Interviewer: What is the target, and where is the site?

Designer: It is the small subunit of a methanogen homoaconitase, and the site is a surface formed mostly by helices and loops. All structures and binding outcomes here are computational estimates, with nothing measured.

Interviewer: The target sequence is: MALRIEGKVWRFPDNIDTDLIIPGKYLRTTDLSVFAAHAMEGIDPDFAKKVGKGDIIVSGRNFGCGSSREQAPLALKHAGVGCVVAESFARIFFRNAINVGLPIMEASVGCRTGDHAIVDIEAGTVACNGRVYHGTKLPDFLVEILADGGLVAHRRKESR

The starting binder, a 64-residue helical miniprotein, is: DEEEEEEIEKKINKAFYAFFDLPKFKGYSDEELNKALNKAIDKFEEENDIDENFEKFFEFLKKV

Co-folded model of the target and the binder:
């Protein structure tokens, strides 16, 4: 049940690259609060100040393209983003999001910024504006990693 | 192919767990392990596309 996310939608276009998610100038630190404070700064300078806990990014194709940056999903997660719904993800962003415990789903949904949505990662659904959209379900082992809050946390639980 | 994609993700996951078990990372925190993994991924991608070189990537992770 930990992977049901409810919040306000923030809609972004295709090809949101990792520089738009977290500009390179912030990558010289390991301070998660710095990443969170500048989440999505490349395309919406006010996003980190306005995003609410549990809010949902809805985007198009190739979300997270560009160079590999674990800081990108960390910035989103720690800013309070509950999940990202995109038509597709760059593979490394997809894996980095799961590895740090940021829920994601591949889906085409008609939600707009300001809409209220409910995302059920396990069921592969997005409910928005009286409609239910169906996305791609993650394999069970990836769902378990997300539910445990990330790859390393999940590995440690299995090792006990 | 959905079944093929799932098998690739399983292999990636196994390779990541093996990476975390390397003796040089003993005592690392969760944050330190994730940072080490992403540094290795970045280094491999400087010269290679992981999507076209999965087996080479898996071997690279064993030798970091």
């Amino acid at each position: 049940m930990a992977l049901r996310i409810e919040g306000k939608v923030w809609r972004f276009p295709d090809n949101i690259d990792t520089d738009l998610i977290i500009p390179g100038k912030y990558l010289r630190t390991t301070d998660l609060s710095v990443f969170a404070a500048h989440a999505m700064e490349g395309i919406d300078p006010d996003f980190a100040k306005k995003v609410g806990k549990g809010d949902i990014i809805v985007s198009g194709r190739n979300f997270g393209c560009g160079s590999s940056r674990e800081q990108a999903p960390l910035a989103l997660k720690h800013a309070g983003v509950g999940c990202v719904v995109a038509e597709s993800f760059a593979r490394i962003f997809f894996r980095n999001a799961i590895n740090v415990g940021l829920p994601i789903m591949e889906a085409s949904v008609g939600c707009r910024t300001g809409d209220h949505a409910i995302v059920d990662i396990e069921a592969g659904t997005v409910a928005c504006n009286g409609r239910v959209y169906h996305g791609t379900k993650l394999p069970d082992f990836l769902v378990e990693i997300l539910a445990d809050g990330g790859l390393v946390a999940h590995r440690r639980k299995e090792s006990r | 192919d959905e079944e093929e994609e799932e098998e690739i993700e399983k292999k990636i996951n196994k390779a990541f767990y093996a990476f975390f078990d390397l003796p040089k990372f003993k005592g690392y925190s969760d944050e330190e392990l994730n940072k080490a993994l992403n540094k290795a991924i970045d280094k491999f991608e400087e010269e290679n596309d992981i999507d076209e070189n999965f087996e080479k990537f898996f071997e690279f992770l064993k030798k970091v």

What happens with binder mutations Y17R in helix 1 and E31S in helix 2?

Designer: The starting design has no reliable placement on the target, so its contacts are unknown. This mutant ranks lower and also lacks one. The parent, meaning the best design so far, stays unchanged.

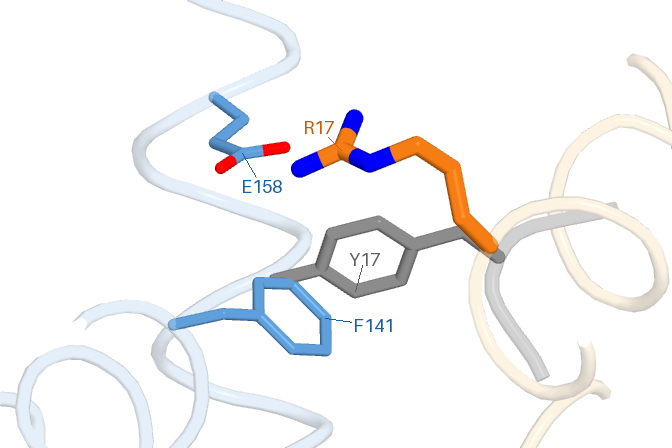
Y17R is shown near target F141 and E158, with the old binder overlaid on the new pose, the old side chain gray, the new orange and target residues blue. These views use one predicted model apiece and draw its polar contacts as dashes; the text counts only contacts that most of the models share.

Interviewer: What about Y17W and F20I in helix 1, with L37M and N38S in helix 2?

Designer: The calculation disfavors them, and there are no trustworthy contacts to explain why.

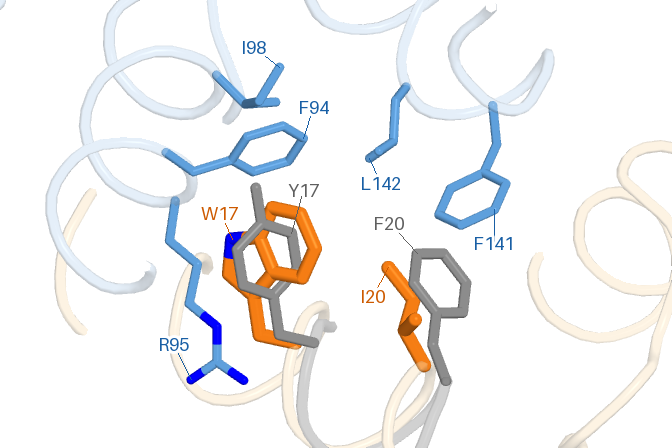
Y17W and F20I appear near target F94, R95 and F141, with the old binder overlaid.

Interviewer: And Y28D in a loop, with N34L in helix 2?

Designer: The pair is predicted to be harmful. The placement remains uncertain.

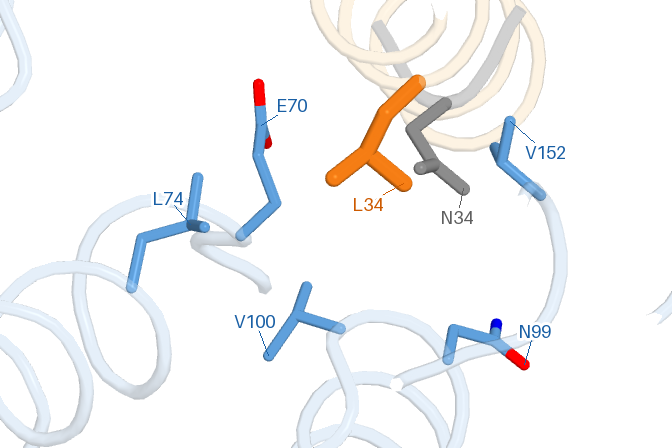
N34L is shown with target E70, N99 and V152.

Interviewer: D30G and D42E, both in helix 2?

Designer: This mutant ranks lower too, again without a dependable binding geometry.

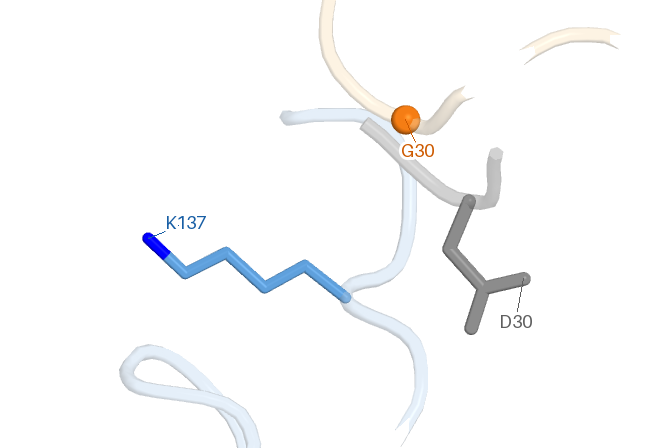
D30G appears near target K137, with the old binder overlaid.

Interviewer: N13W in helix 1, together with N34D?

Designer: They are predicted to be deleterious, and the binder still does not dock convincingly.

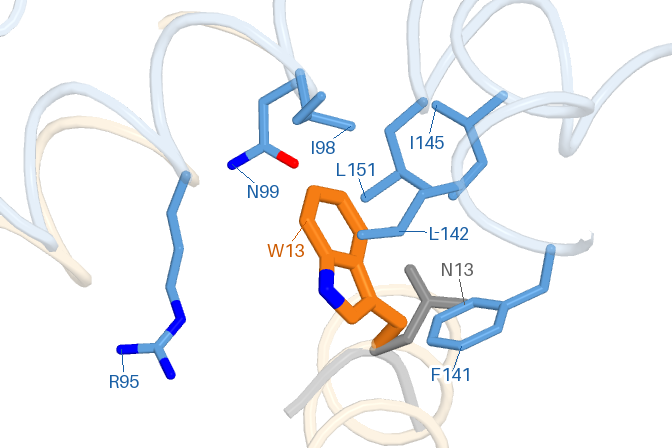
N13W is shown among target I98, F141, L142 and I145.

Interviewer: How about N13F?

Designer: It ranks higher and becomes the parent. The binder now has a defined placement, with F13 against target R95, I98, F141, L142, I145 and L151. A phenyl ring probably fills this largely hydrophobic patch better than a small polar amide. Tryptophan may be too bulky, but the accompanying N34D clouds that comparison.

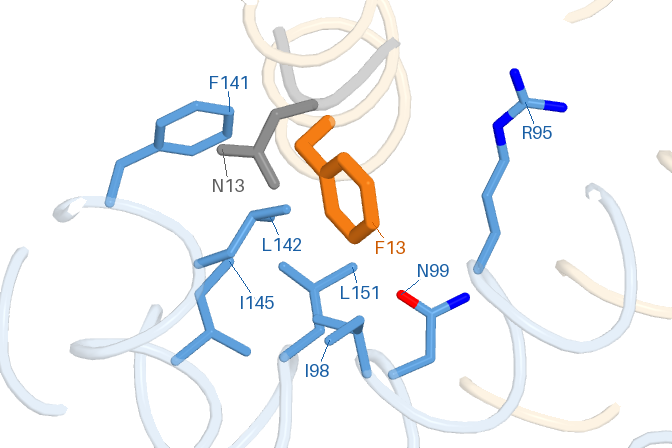
N13F is shown among target I98, F141, L142 and I145.

Interviewer: What does F20L do?

Designer: In the parent, F20 rests on target L151, V152 and R155. The modelled interface improves greatly, and the mutation is kept. L20 retains L151 and R155, and a backbone hydrogen bond links it to R155. Binder K35 also meets target T30. The smaller side chain may let the helix settle more comfortably.

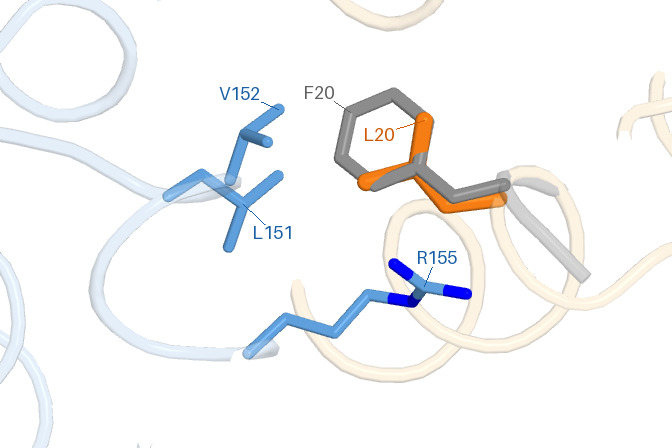
F20L appears beside target L151, V152 and R155.

Interviewer: And N38R in helix 2?

Designer: N38 lies against target E70. The mutant ranks lower, although R38 forms a salt bridge with that glutamate. Binder D42 also ends up near E70, so repulsion between the acids may offset the gain.

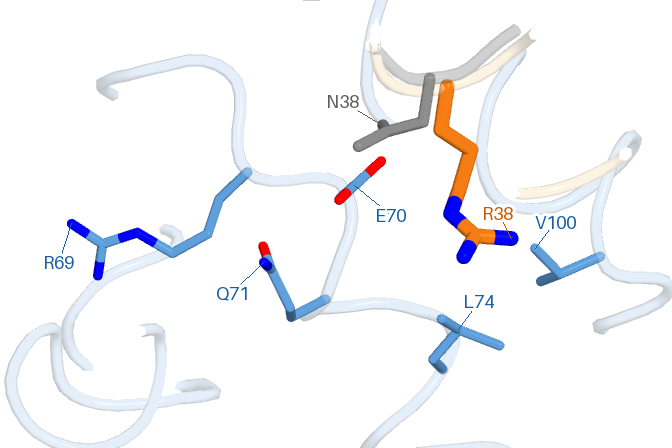
N38R is shown with target R69, E70 and Q71.

Interviewer: What about E9D in helix 1?

Designer: E9 makes salt bridges with target R91 and R95. Shortening it is predicted to be harmful. D9 keeps only the bridge to R91, suggesting that glutamate's extra carbon supplies useful reach.

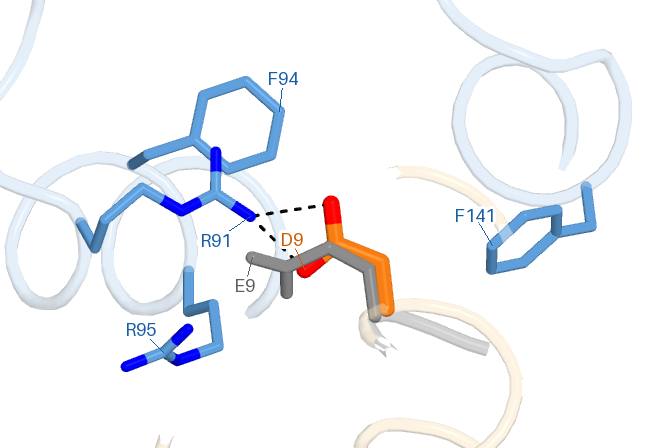
E9D appears near target R91, F94 and R95.

Interviewer: Y17L with N34S?

Designer: Y17 contacts target L151 and H154, hydrogen bonding to the latter, while N34 touches target V152. The pair is predicted to be beneficial and carries forward. L17 lies against target L151, H154 and R155, S34 only grazes target E70 and V152, and binder L20 loses its backbone hydrogen bond. Leucine may fit this surface better, but either mutation could be responsible.

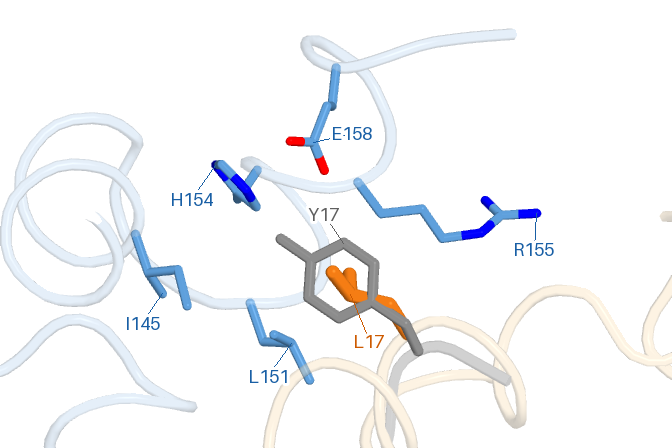
Y17L is shown with target L151, H154 and R155.

Interviewer: What comes of E5R, E6L, K10A and D21N, all along helix 1?

Designer: E5 has no consistent partner, E6 touches target P139, K10 touches target F141, and D21 forms a salt bridge with target R155. The calculation favors this mutant, making it the parent.

R5 now pairs with target E106 and lies against target R91, despite sharing its positive charge. L6 covers target F94 and P139, A10 meets P139, and N21 hydrogen bonds to R155. Binder E9 also gains packing against target F94 and R95. The new salt bridge and nonpolar contacts plausibly secure the start of the helix, though the four contributions cannot be separated here.

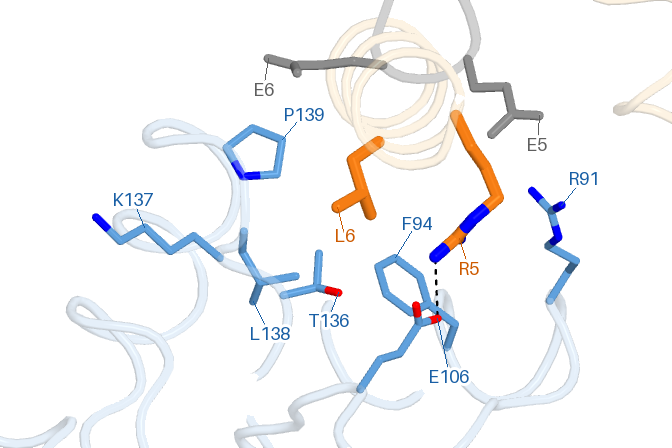
E6L and E5R appear near target R91, F94, E106 and P139.

Interviewer: And R5K, with I50V in a loop?

Designer: R5 engages target R91 and E106, while I50 just brushes target R95. The mutant ranks lower. V50 still brushes R95, but K5 holds no lasting contact, so positive charge alone may not replace arginine's long, flat-ended side chain.

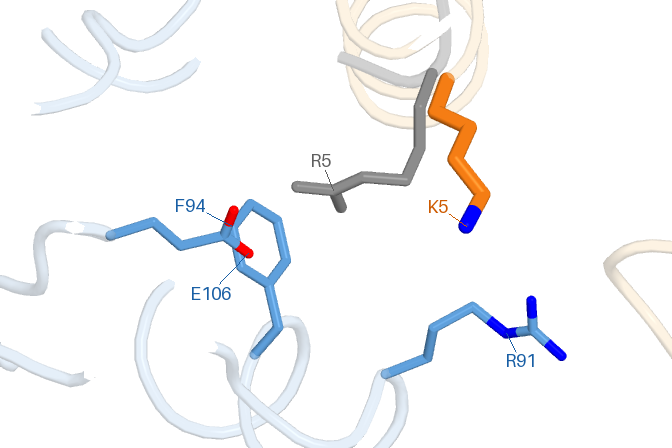
R5K is shown with target R91, F94 and E106.

Interviewer: How about L6E, F13Y, L17S and F58L?

Designer: L6 covers target F94 and P139, F13 occupies the hydrophobic patch, and L17 touches target F141, L151, H154 and R155. F58, in helix 3, has no regular target contact. The combination is predicted to be strongly deleterious, and the binder loses its reliable placement. Making three hydrophobic contact residues more polar is the likely cause, though none can be singled out.

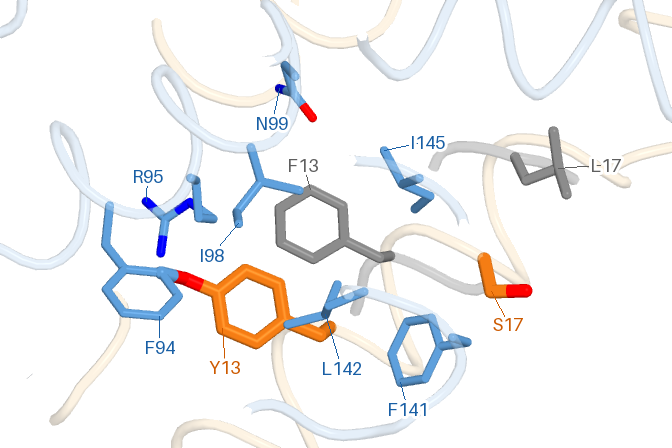
F13Y and L17S appear with target I98, F141, L142 and I145.

Interviewer: R5N with E7F?

Designer: R5 bridges to target E106, and E7 skims target P139. The modelled interface deteriorates. Neither new residue finds a stable partner, and packing is lost between binder L6 and target F94, and between binder E9 and target R95. Removing arginine may loosen this end of the helix.

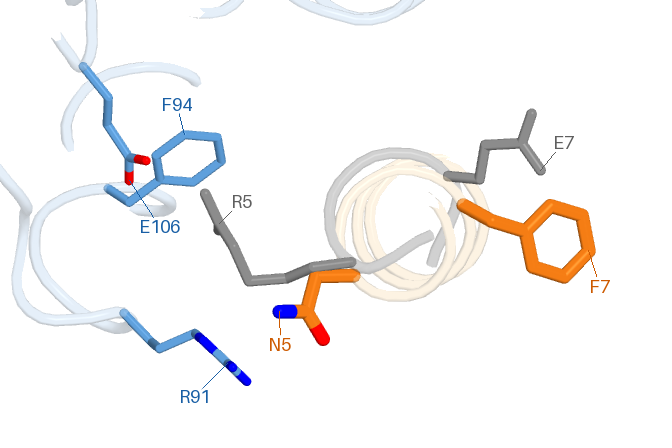
R5N and E7F are shown with target R91, F94 and E106.

Interviewer: What does I41V do in helix 2?

Designer: I41 makes no persistent contact with the target. The mutation is predicted to be roughly neutral, and the parent stays. V41 makes none either, which probably explains the indifference.

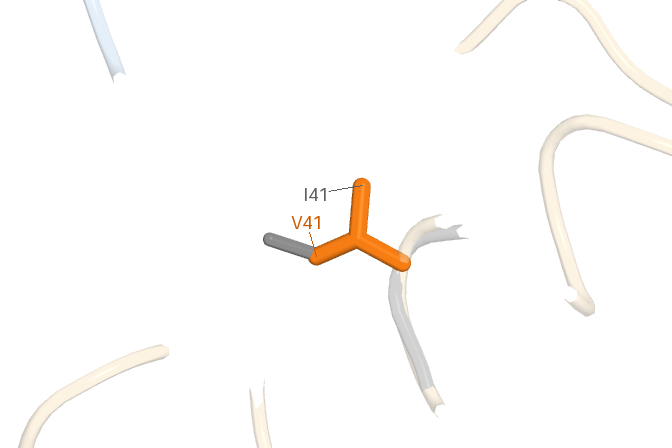
I41V is shown with no target residue close enough to draw.

Interviewer: And R5I, with L33E in helix 2?

Designer: R5 pairs with target E106, and L33 rests on target V152 and R155. The calculation disfavors the mutant. E33 keeps V152 and gains salt bridges to target R155 and R156, but I5 hardly reaches target R91. The backbone hydrogen bond of binder L20, present again in the parent, also disappears. These losses may outweigh the new charge pairs.

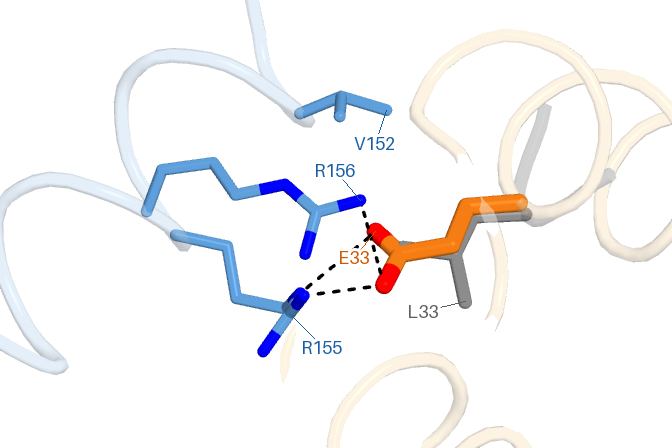
L33E appears beside target V152, R155 and R156.

Interviewer: E2Y, at the start of helix 1?

Designer: E2 sits near target E106, another acid. The mutant ranks lower, with Y2 making only glancing contact with target E106 and T136. Removing a like-charge pairing might be expected to help, so the contacts do not explain this result.

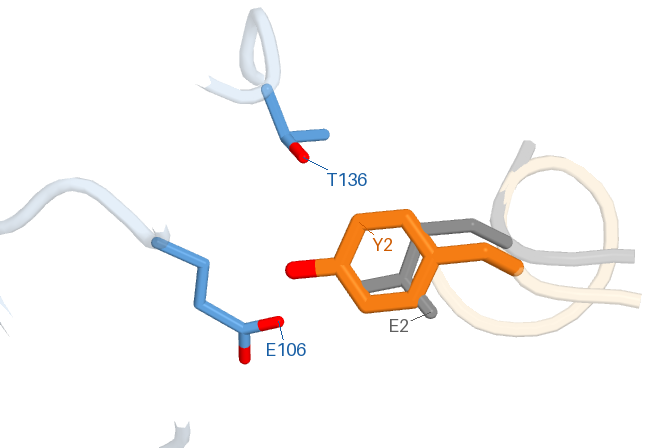
E2Y is shown near target E106 and T136.

Interviewer: What about R5A with K14M?

Designer: R5 contacts target R91 and E106, and K14 leans on target F141. This mutant ranks far lower. M14 keeps the F141 contact, whereas A5 has no stable partner. Losing arginine's interactions is a plausible cause, consistent with its other replacements, though K14M may contribute.

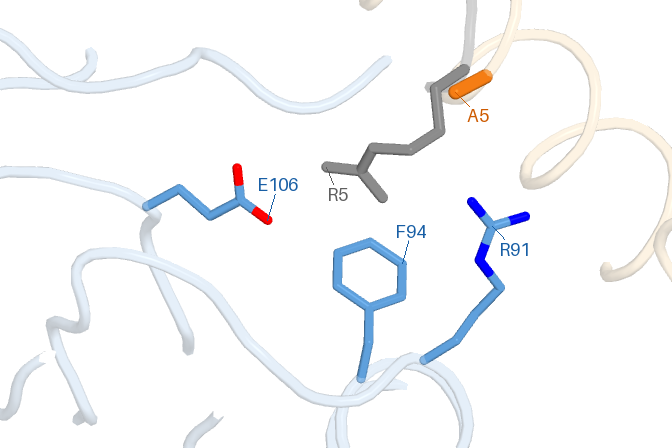
R5A appears with target R91, F94 and E106.

Interviewer: And E7Q, E9L, F16V and L17M in helix 1?

Designer: E7 skims target P139, E9 lies against target F94 and bridges to R95, F16 touches target L151, and L17 spans target F141, L151, H154 and R155. The set is predicted to be very harmful. Q7 meets P139, V16 keeps L151, and M17 loses F141. L9 adds target L142 but cannot form a salt bridge. That loss may matter, although binder E45 now pairs with R95, so the cause remains uncertain.

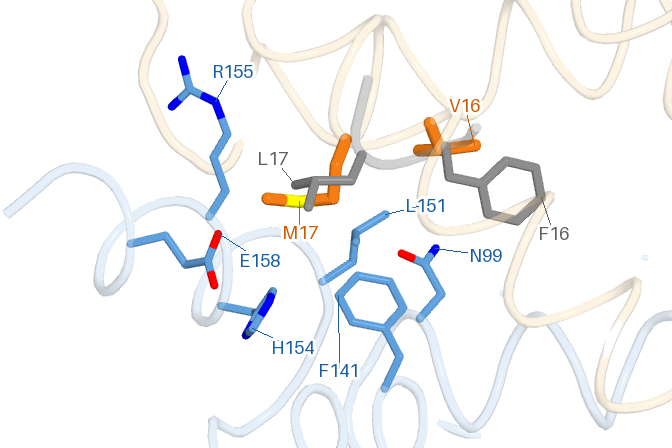
L17M and F16V are shown with target F141, L151, H154 and R155.

Interviewer: Which design ranks highest overall?

Designer: The one carrying E5R, E6L, K10A, N13F, Y17L, F20L, D21N and N34S. It ranks far above the start and has a confidently predicted interface. Its sequence is: DEEERLEIEAKIFKAFLAFLNLPKFKGYSDEELSKALNKAIDKFEEENDIDENFEKFFEFLKKV

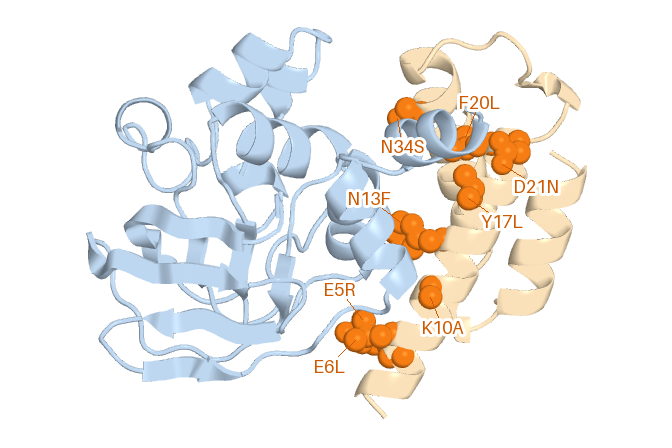
The whole complex is shown with the target pale blue, the binder pale orange and side chains that differ from the start as orange spheres.

Interviewer: So what does this target want from a binder?

Designer: The predictions favor a helix with a hydrophobic face. Phenylalanine at binder position 13 sits among target I98, F141, L142 and I145, and leucine is preferred to phenylalanine at 20, against target L151 and R155. Single mutations support both choices. Binder L6, F16 and L17 extend that face, with evidence only from combined mutations.

Around it, the predictions favor long charged side chains: arginine at binder position 5 for target E106, and glutamate at 9 for target R95. Helix 2 adds support, with binder L33 on target V152, binder D30 pairing with target R156, and binder S34 and N38 hydrogen bonding to target E70.

The calculations disfavor mutants that make the hydrophobic face polar, shorten binder E9 or replace binder R5. They also caution against judging a mutant by a new salt bridge alone, since it can come with repulsion or lost contacts elsewhere.